Student: The target is the peptide methionine sulfoxide reductase MsrA from a Chloroflexota bacterium: MNSAINKLATFAAGCFWGAEESYRTLKGVFSTRVGYMGGRINNPTDHDLHHGGFAEVVEVTYDPAQISYEQLLDVFWHSHNPTISNPGGLERSAIFFHDAEQKAAIEKSKGIVQANFQKAIATEIEPATQFHLADEHHQQYLYKHGLATCEVK

The starting minibinder is: MEKEELIKELRKFLKALRELPKDERDKRILKGIDEHYAEEVLKDPEAAREISSLFRNMIGRAEFENPKESEKIKELKKAFKRFVEALREYLQ

Modelled complex:
Amino acid sequence: MNSAINKLATFAAGCFWGAEESYRTLKGVFSTRVGYMGGRINNPTDHDLHHGGFAEVVEVTYDPAQISYEQLLDVFWHSHNPTISNPGGLERSAIFFHDAEQKAAIEKSKGIVQANFQKAIATEIEPATQFHLADEHHQQYLYKHGLATCEVK
Amino acid sequence: MEKEELIKELRKFLKALRELPKDERDKRILKGIDEHYAEEVLKDPEAAREISSLFRNMIGRAEFENPKESEKIKELKKAFKRFVEALREYLQ
């Protein structure tokens, strides 16, 4: 493990069980965690996490020498229907950027992939805020329950 | 709402979803969902919401990949709506 060179990327693509599985086994992805981000309540209770405007997210720790942020974005756009608007919803489409370079990459990739969709992309693009870790039983859920394919390229 | 009605609606929904082409990930997930899994997972409101969201993403992918199957997509969405309604009543 070499956390000194790793970066964070945070994506909301619906159910975080599925979103995590999209990243968990990619070469260059060091680890994944699922949780909540983007709500308006400080120090949220479990109830607040589900009713306070948070999005379900996967937090991806990755090695930029092995996988680019743009490659992680390609996975994001392919994992769900980003044209469905669900403002404030727990399962909404959103990307939480950790710096200006990520924000710029998101905007560029959105412009490129829009051609693949007949409807306007509704994905929210927001600065990352506090990540609230979900309970352990949510972590690697599809893998732990034998629902993952396991043979991801 | 009783467990039997929920499982009945789930089976109707899954039958409709299986009638459309899907990628290998979605096929694997659908193969793993059986009555026992449903009994353990769907009685927990948080897990039930996650499963419903997972299904919603599968429906979205199915619709995008099968644009000429408008009638099957319509029936799939109807079956999903009834499943969600049964789930809400079961968890009340």

Tutor: Every structure and outcome here is a computed prediction, and nothing has been measured.

Student: What happens with Glu46→Gln/Glu50→Asp, in the binder's fourth helix?

Tutor: Predicted binding is much weaker. In the parent, Glu46 hydrogen-bonds to target His50 and His138, while Glu50 lies against target Cys15, Phe16 and Trp17, near the like-charged Glu56. Gln removes a charge and Asp shortens the reach, but the variant has no reliable placement to show which matters.

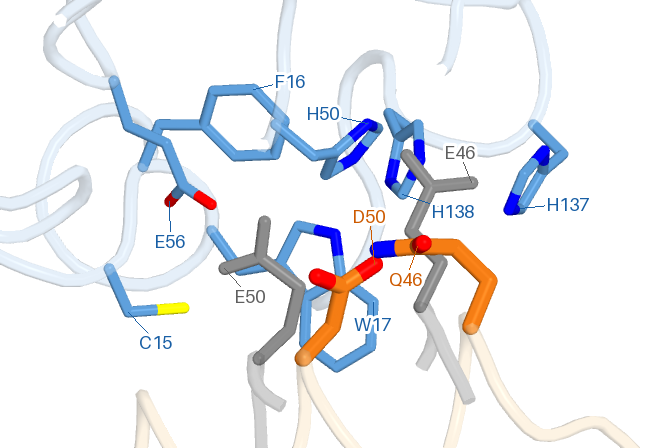
Glu46→Gln/Glu50→Asp near target Trp17, His50, Glu56 and His138, with old side chains gray, new ones orange and target residues blue. These views use one predicted model apiece and draw its polar contacts as dashes; the text follows the consensus of the predictions, so the two can differ.

Student: And Ile29→Leu/Glu46→Leu?

Tutor: The calculation strongly disfavors it and finds no dependable pose. Ile29, in the binder's second helix, only grazes target Leu142 and Leu147. Leucine at 46 cannot hydrogen-bond to the target histidines, a plausible cost, though the replacements are not separated.

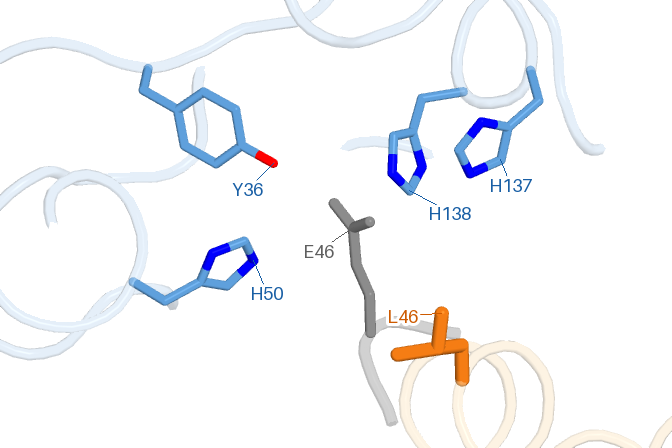
Glu46→Leu with target Tyr36, His50, His137 and His138.

Student: What about Arg28→Tyr/Ala47→Tyr?

Tutor: This pair is predicted to bind far worse, leaving its position uncertain. Binder Arg28 lies along a target loop, from Leu147 to Thr149, and hydrogen-bonds to the backbone of Gly146 and Ala148. A rigid ring may not reproduce that. Binder Ala47 just brushes target Trp17, where tyrosine could be too bulky.

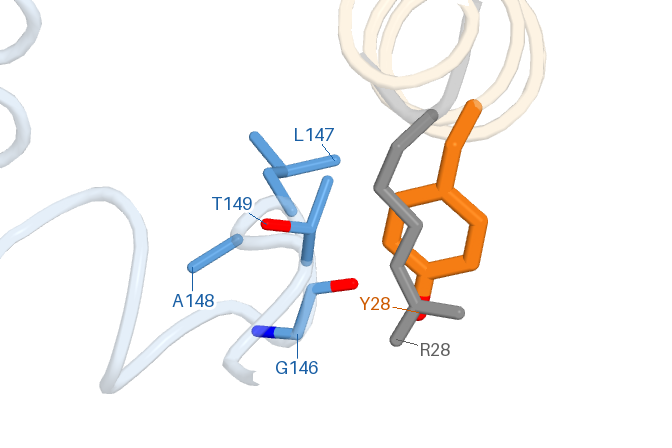
Arg28→Tyr beside target Gly146 to Thr149, with the variant laid onto the parent's pose.

Student: How does Tyr37→Ala/Arg49→Tyr fare?

Tutor: It is predicted to destabilize the complex greatly. Tyr37, in the binder's third helix, hydrogen-bonds to target Tyr141 and rests on Leu147. Binder Arg49 hydrogen-bonds to target His50 and forms salt bridges with Glu56 and Glu91. No clear pose emerges, and losing either the ring or the positive charge could be responsible.

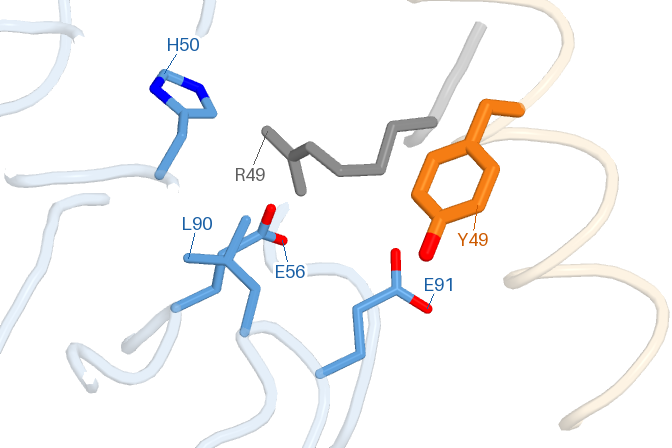
Arg49→Tyr with target His50, Glu56, Leu90 and Glu91.

Student: What does Ala47→Val do by itself?

Tutor: Predicted binding is stronger, so this becomes the parent. Alanine only skims target Trp17, and valine also comes lightly against His137 and Tyr141. Elsewhere, binder Arg56 takes over from Arg49 in the salt bridge to target Glu91, while binder Glu46 and Ser53 lose hydrogen bonds to target His50 and Cys15. A modest increase in bulk may reseat the helix, but valine's faint contacts hardly explain the gain.

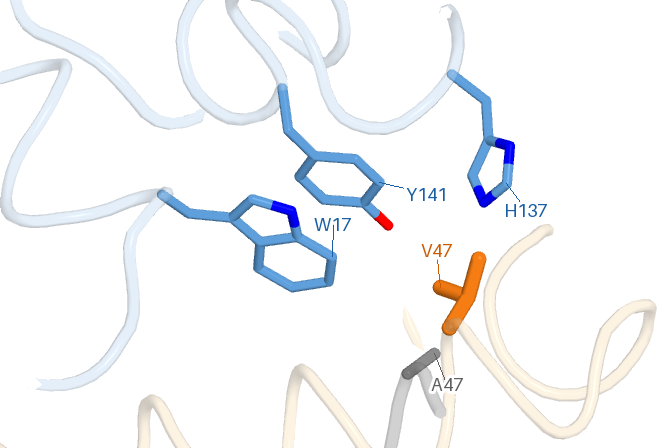
Ala47→Val with target Trp17, His137 and Tyr141.

Student: And Phe64→Tyr, farther along that helix?

Tutor: It is expected to hurt. Both rings sit against target Asn81 and Phe117, and the added hydroxyl finds no hydrogen bond to the target. Binder Arg61 gains contact with target His80, but binder Glu50 slips off Cys15 and Phe16, and Arg28 off Ala148. The cost may lie in those distant shifts.

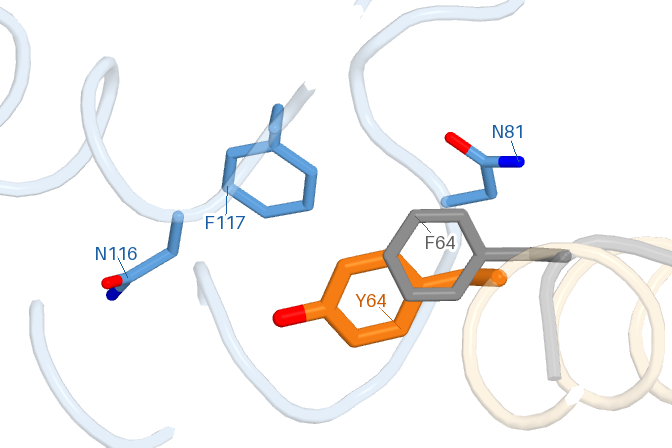
Phe64→Tyr with target Asn81, Asn116 and Phe117.

Student: What about Glu50→His?

Tutor: The variant is predicted to bind worse. Histidine keeps the packing on target Cys15, Phe16 and Trp17 and swaps the charge repulsion with Glu56 for a hydrogen bond. However, it loses target His138, binder Ser53 and Arg56 stop packing on target Glu91, and Asn57 leaves Gly14. Relieving the repulsion seems insufficient when neighboring contacts loosen.

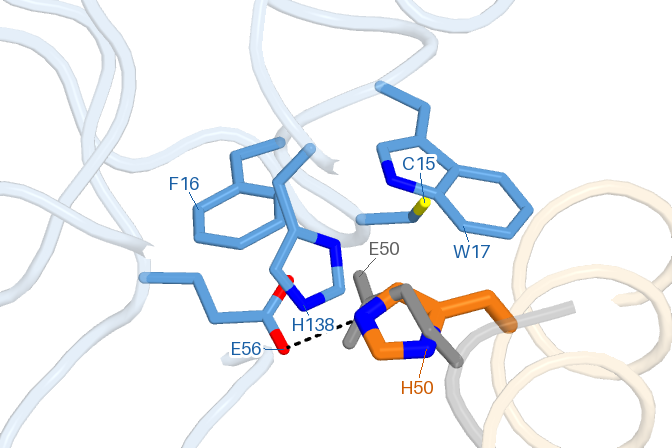
Glu50→His with target Cys15, Phe16, Trp17, Glu56 and His138.

Student: How about Ile29→Gln/Phe64→Leu?

Tutor: Predicted binding falls sharply, and the variant cannot be placed with confidence. Gln puts a polar group where binder Ile29 brushes target Leu142 and Leu147, and Leu removes the ring lying on target Asn81 and Phe117. Either could contribute.

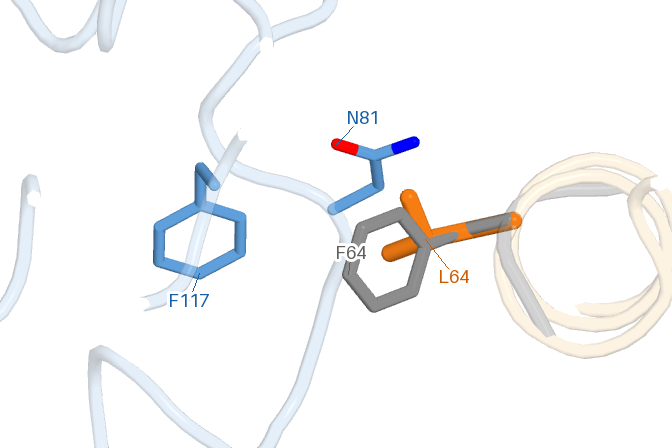
Phe64→Leu near target Asn81 and Phe117, with the variant laid onto the parent's pose.

Student: And Ile51→Val/Leu54→Phe, in the binder's fourth helix?

Tutor: That is strongly disfavored by the calculation. Valine still touches target Trp17, as isoleucine does, and phenylalanine extends leucine's contact with Cys15 to Trp17 and Leu142. Binder Glu46 switches its hydrogen bond from target His138 to His50. These contacts do not account for so large a drop, and more contact need not mean a better fit.

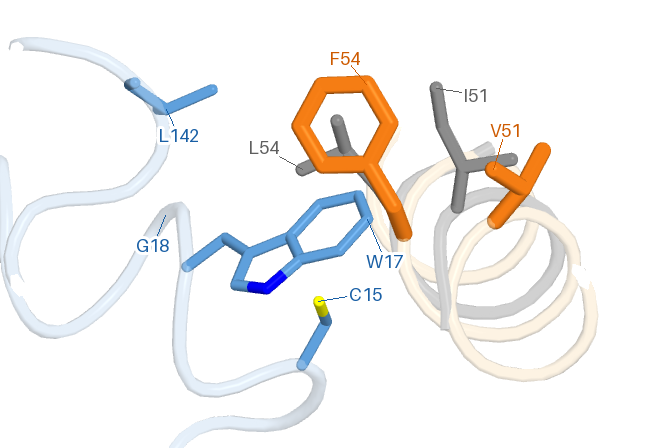
Ile51→Val/Leu54→Phe with target Cys15, Trp17, Gly18 and Leu142.

Student: What comes of Glu46→His/Glu50→Leu?

Tutor: It is expected to hurt a great deal, with no trustworthy pose. In the parent, Glu46 sits near target Asp135 and Glu50 near target Glu56, so removing both acids should ease repulsion. But Glu46 also hydrogen-bonds to target His138, and leucine offers Glu56 no polar partner, which may outweigh that relief.

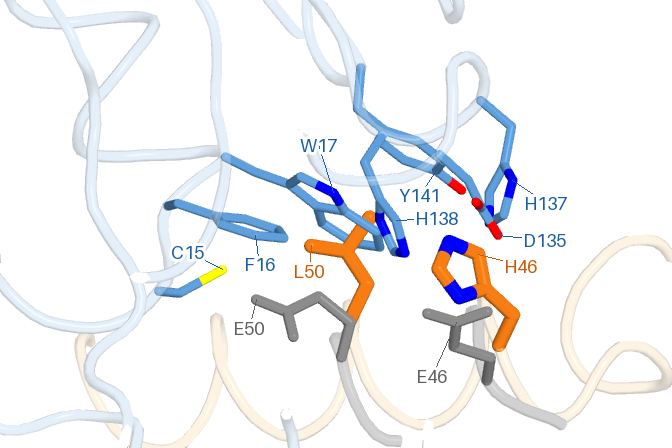
Glu46→His/Glu50→Leu near target Trp17, Asp135 and His138, with the variant laid onto the parent's pose.

Student: What about Asn57→His/Arg61→Gln?

Tutor: Predicted binding is far weaker, and the placement is unresolved. Binder Asn57 nestles against target Gly14 and hydrogen-bonds to the backbone of Cys15, while binder Arg61 reaches the backbone of target Ser79. Such bonds depend on length and geometry, which both replacements alter.

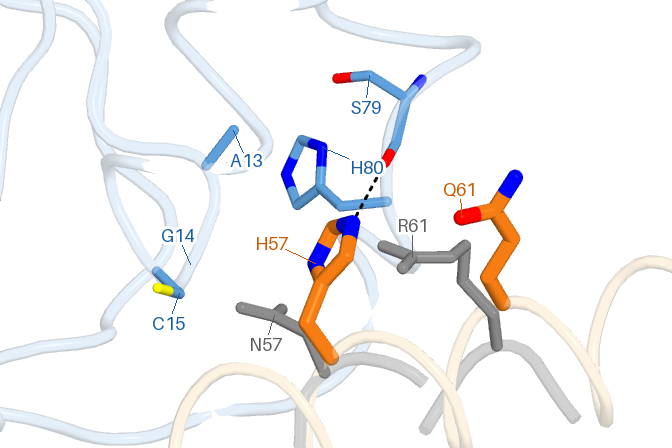
Asn57→His/Arg61→Gln with target Ala13, Gly14, Cys15, Ser79 and His80.

Student: And Glu50→Lys/Gly60→Ala?

Tutor: The pair is predicted to stabilize the complex and becomes the parent. Lysine turns the repulsion with target Glu56 into a salt bridge, keeping contact with Cys15 and Trp17 but leaving Phe16 and His138. Binder Arg49 gains salt bridges to target Glu56 and Glu91, though binder Ile51 comes off Trp17. Where Gly60 only grazes target Asn81 and Ile84, alanine packs against His80 and Asn81, and it generally suits helices better. Both the charge reversal and the added methyl could help.

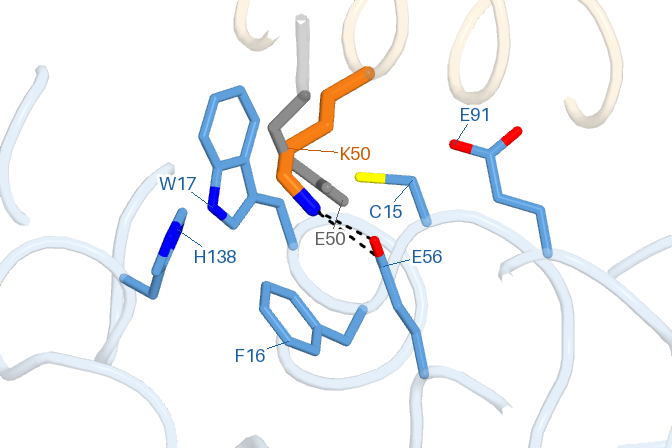
Glu50→Lys with target Cys15, Phe16, Trp17, Glu56, Glu91 and His138.

Student: How does Pro21→Ala/Phe64→Arg turn out?

Tutor: It is favored by the calculation and is carried forward as the parent. Binder position 21 lies in a loop, and neither residue there makes lasting contact with the target. Phe64 by now rests on target His78 and Asn116. Arginine keeps the His78 contact and adds hydrogen bonds to the backbone of His78 and His80, where a helix ends and carbonyls are often available. Binder Ile29 also settles onto target Leu147. Arginine is the likelier cause, but an indirect effect of Ala21 cannot be excluded.

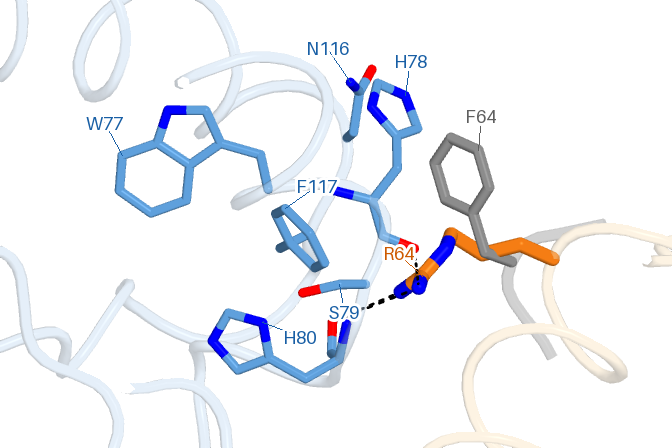
Phe64→Arg with target Trp77 to His80, Asn116 and Phe117.

Student: What about Leu30→Ile/Ser53→Gly?

Tutor: Predicted binding is essentially unchanged, and the parent stays. Binder position 30 has no persistent target contact either way. Glycine gives up serine's hydrogen bond to the backbone of target Cys15 and most of its packing on Cys15 and Glu91. New contacts may compensate, with binder Tyr37 reaching target His145, Lys50 reaching His138 and Ile51 reaching Trp17.

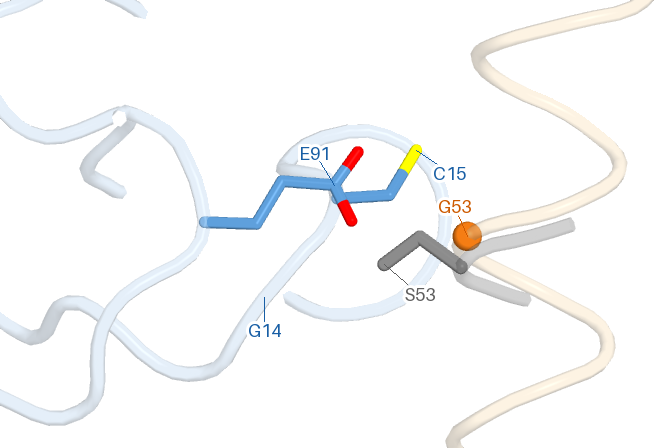
Ser53→Gly with target Gly14, Cys15 and Glu91.

Student: And Arg61→Gln alone?

Tutor: That is predicted to bind much worse. The shorter, neutral glutamine loses the hydrogen bond to the backbone of target Ser79 and merely brushes His78. Binder Arg49 also loses its salt bridge to target Glu56, and a regained hydrogen bond from binder Tyr37 to target Tyr141 does not make up the difference. Arg61 appears to anchor the helix, and its loss may also explain the result for Asn57→His/Arg61→Gln.

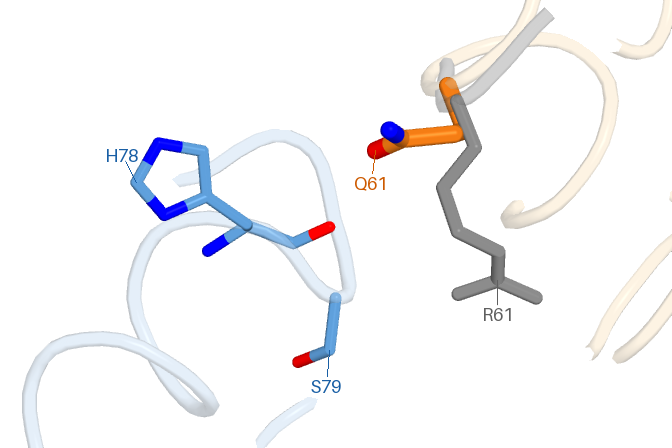
Arg61→Gln with target His78 and Ser79.

Student: Which design is best overall?

Tutor: The one carrying Pro21→Ala/Ala47→Val/Glu50→Lys/Gly60→Ala/Phe64→Arg, which is predicted to bind far better than the start, in a confidently modelled pose: MEKEELIKELRKFLKALRELAKDERDKRILKGIDEHYAEEVLKDPEVARKISSLFRNMIARAERENPKESEKIKELKKAFKRFVEALREYLQ

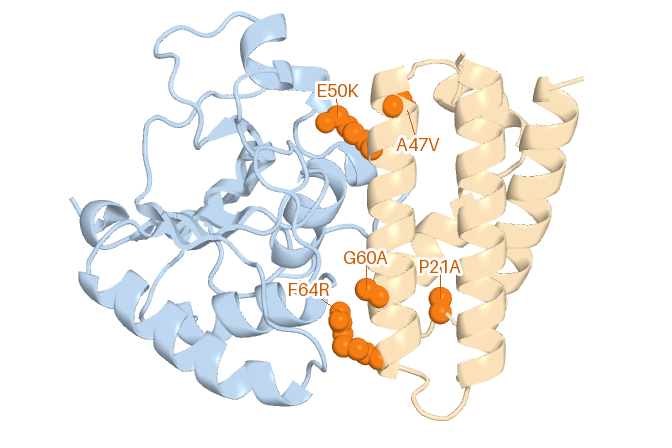
The final complex, with the target pale blue, the binder pale orange and side chains that differ from the start as orange spheres.

Student: So what does this target want from a binder?

Tutor: The predictions favor an interface carried mainly by the fourth helix. Long, positive side chains at binder positions 49, 50 and 56 meet target Glu56 and Glu91. Arginines at 61 and 64 hydrogen-bond to the target backbone from His78 to His80, with the clearest evidence for Arg61. Compact nonpolar residues suit the rest, with binder Val47 on target Trp17, Leu54 on Cys15 and Leu142, and Ala60 on His80 and Asn81. Binder Asn57 bonds to the backbone of target Ala13, while Ser53 seems more dispensable. From the other helices, binder Arg28, Ile29 and Tyr37 cover target Leu147.

The calculation disfavors glutamine at binder position 61, histidine at 50 and tyrosine at 64. It also argues for keeping Glu46 beside target His50 and avoiding large rings at 28, 47, 49 and 54, though that evidence comes only from paired replacements.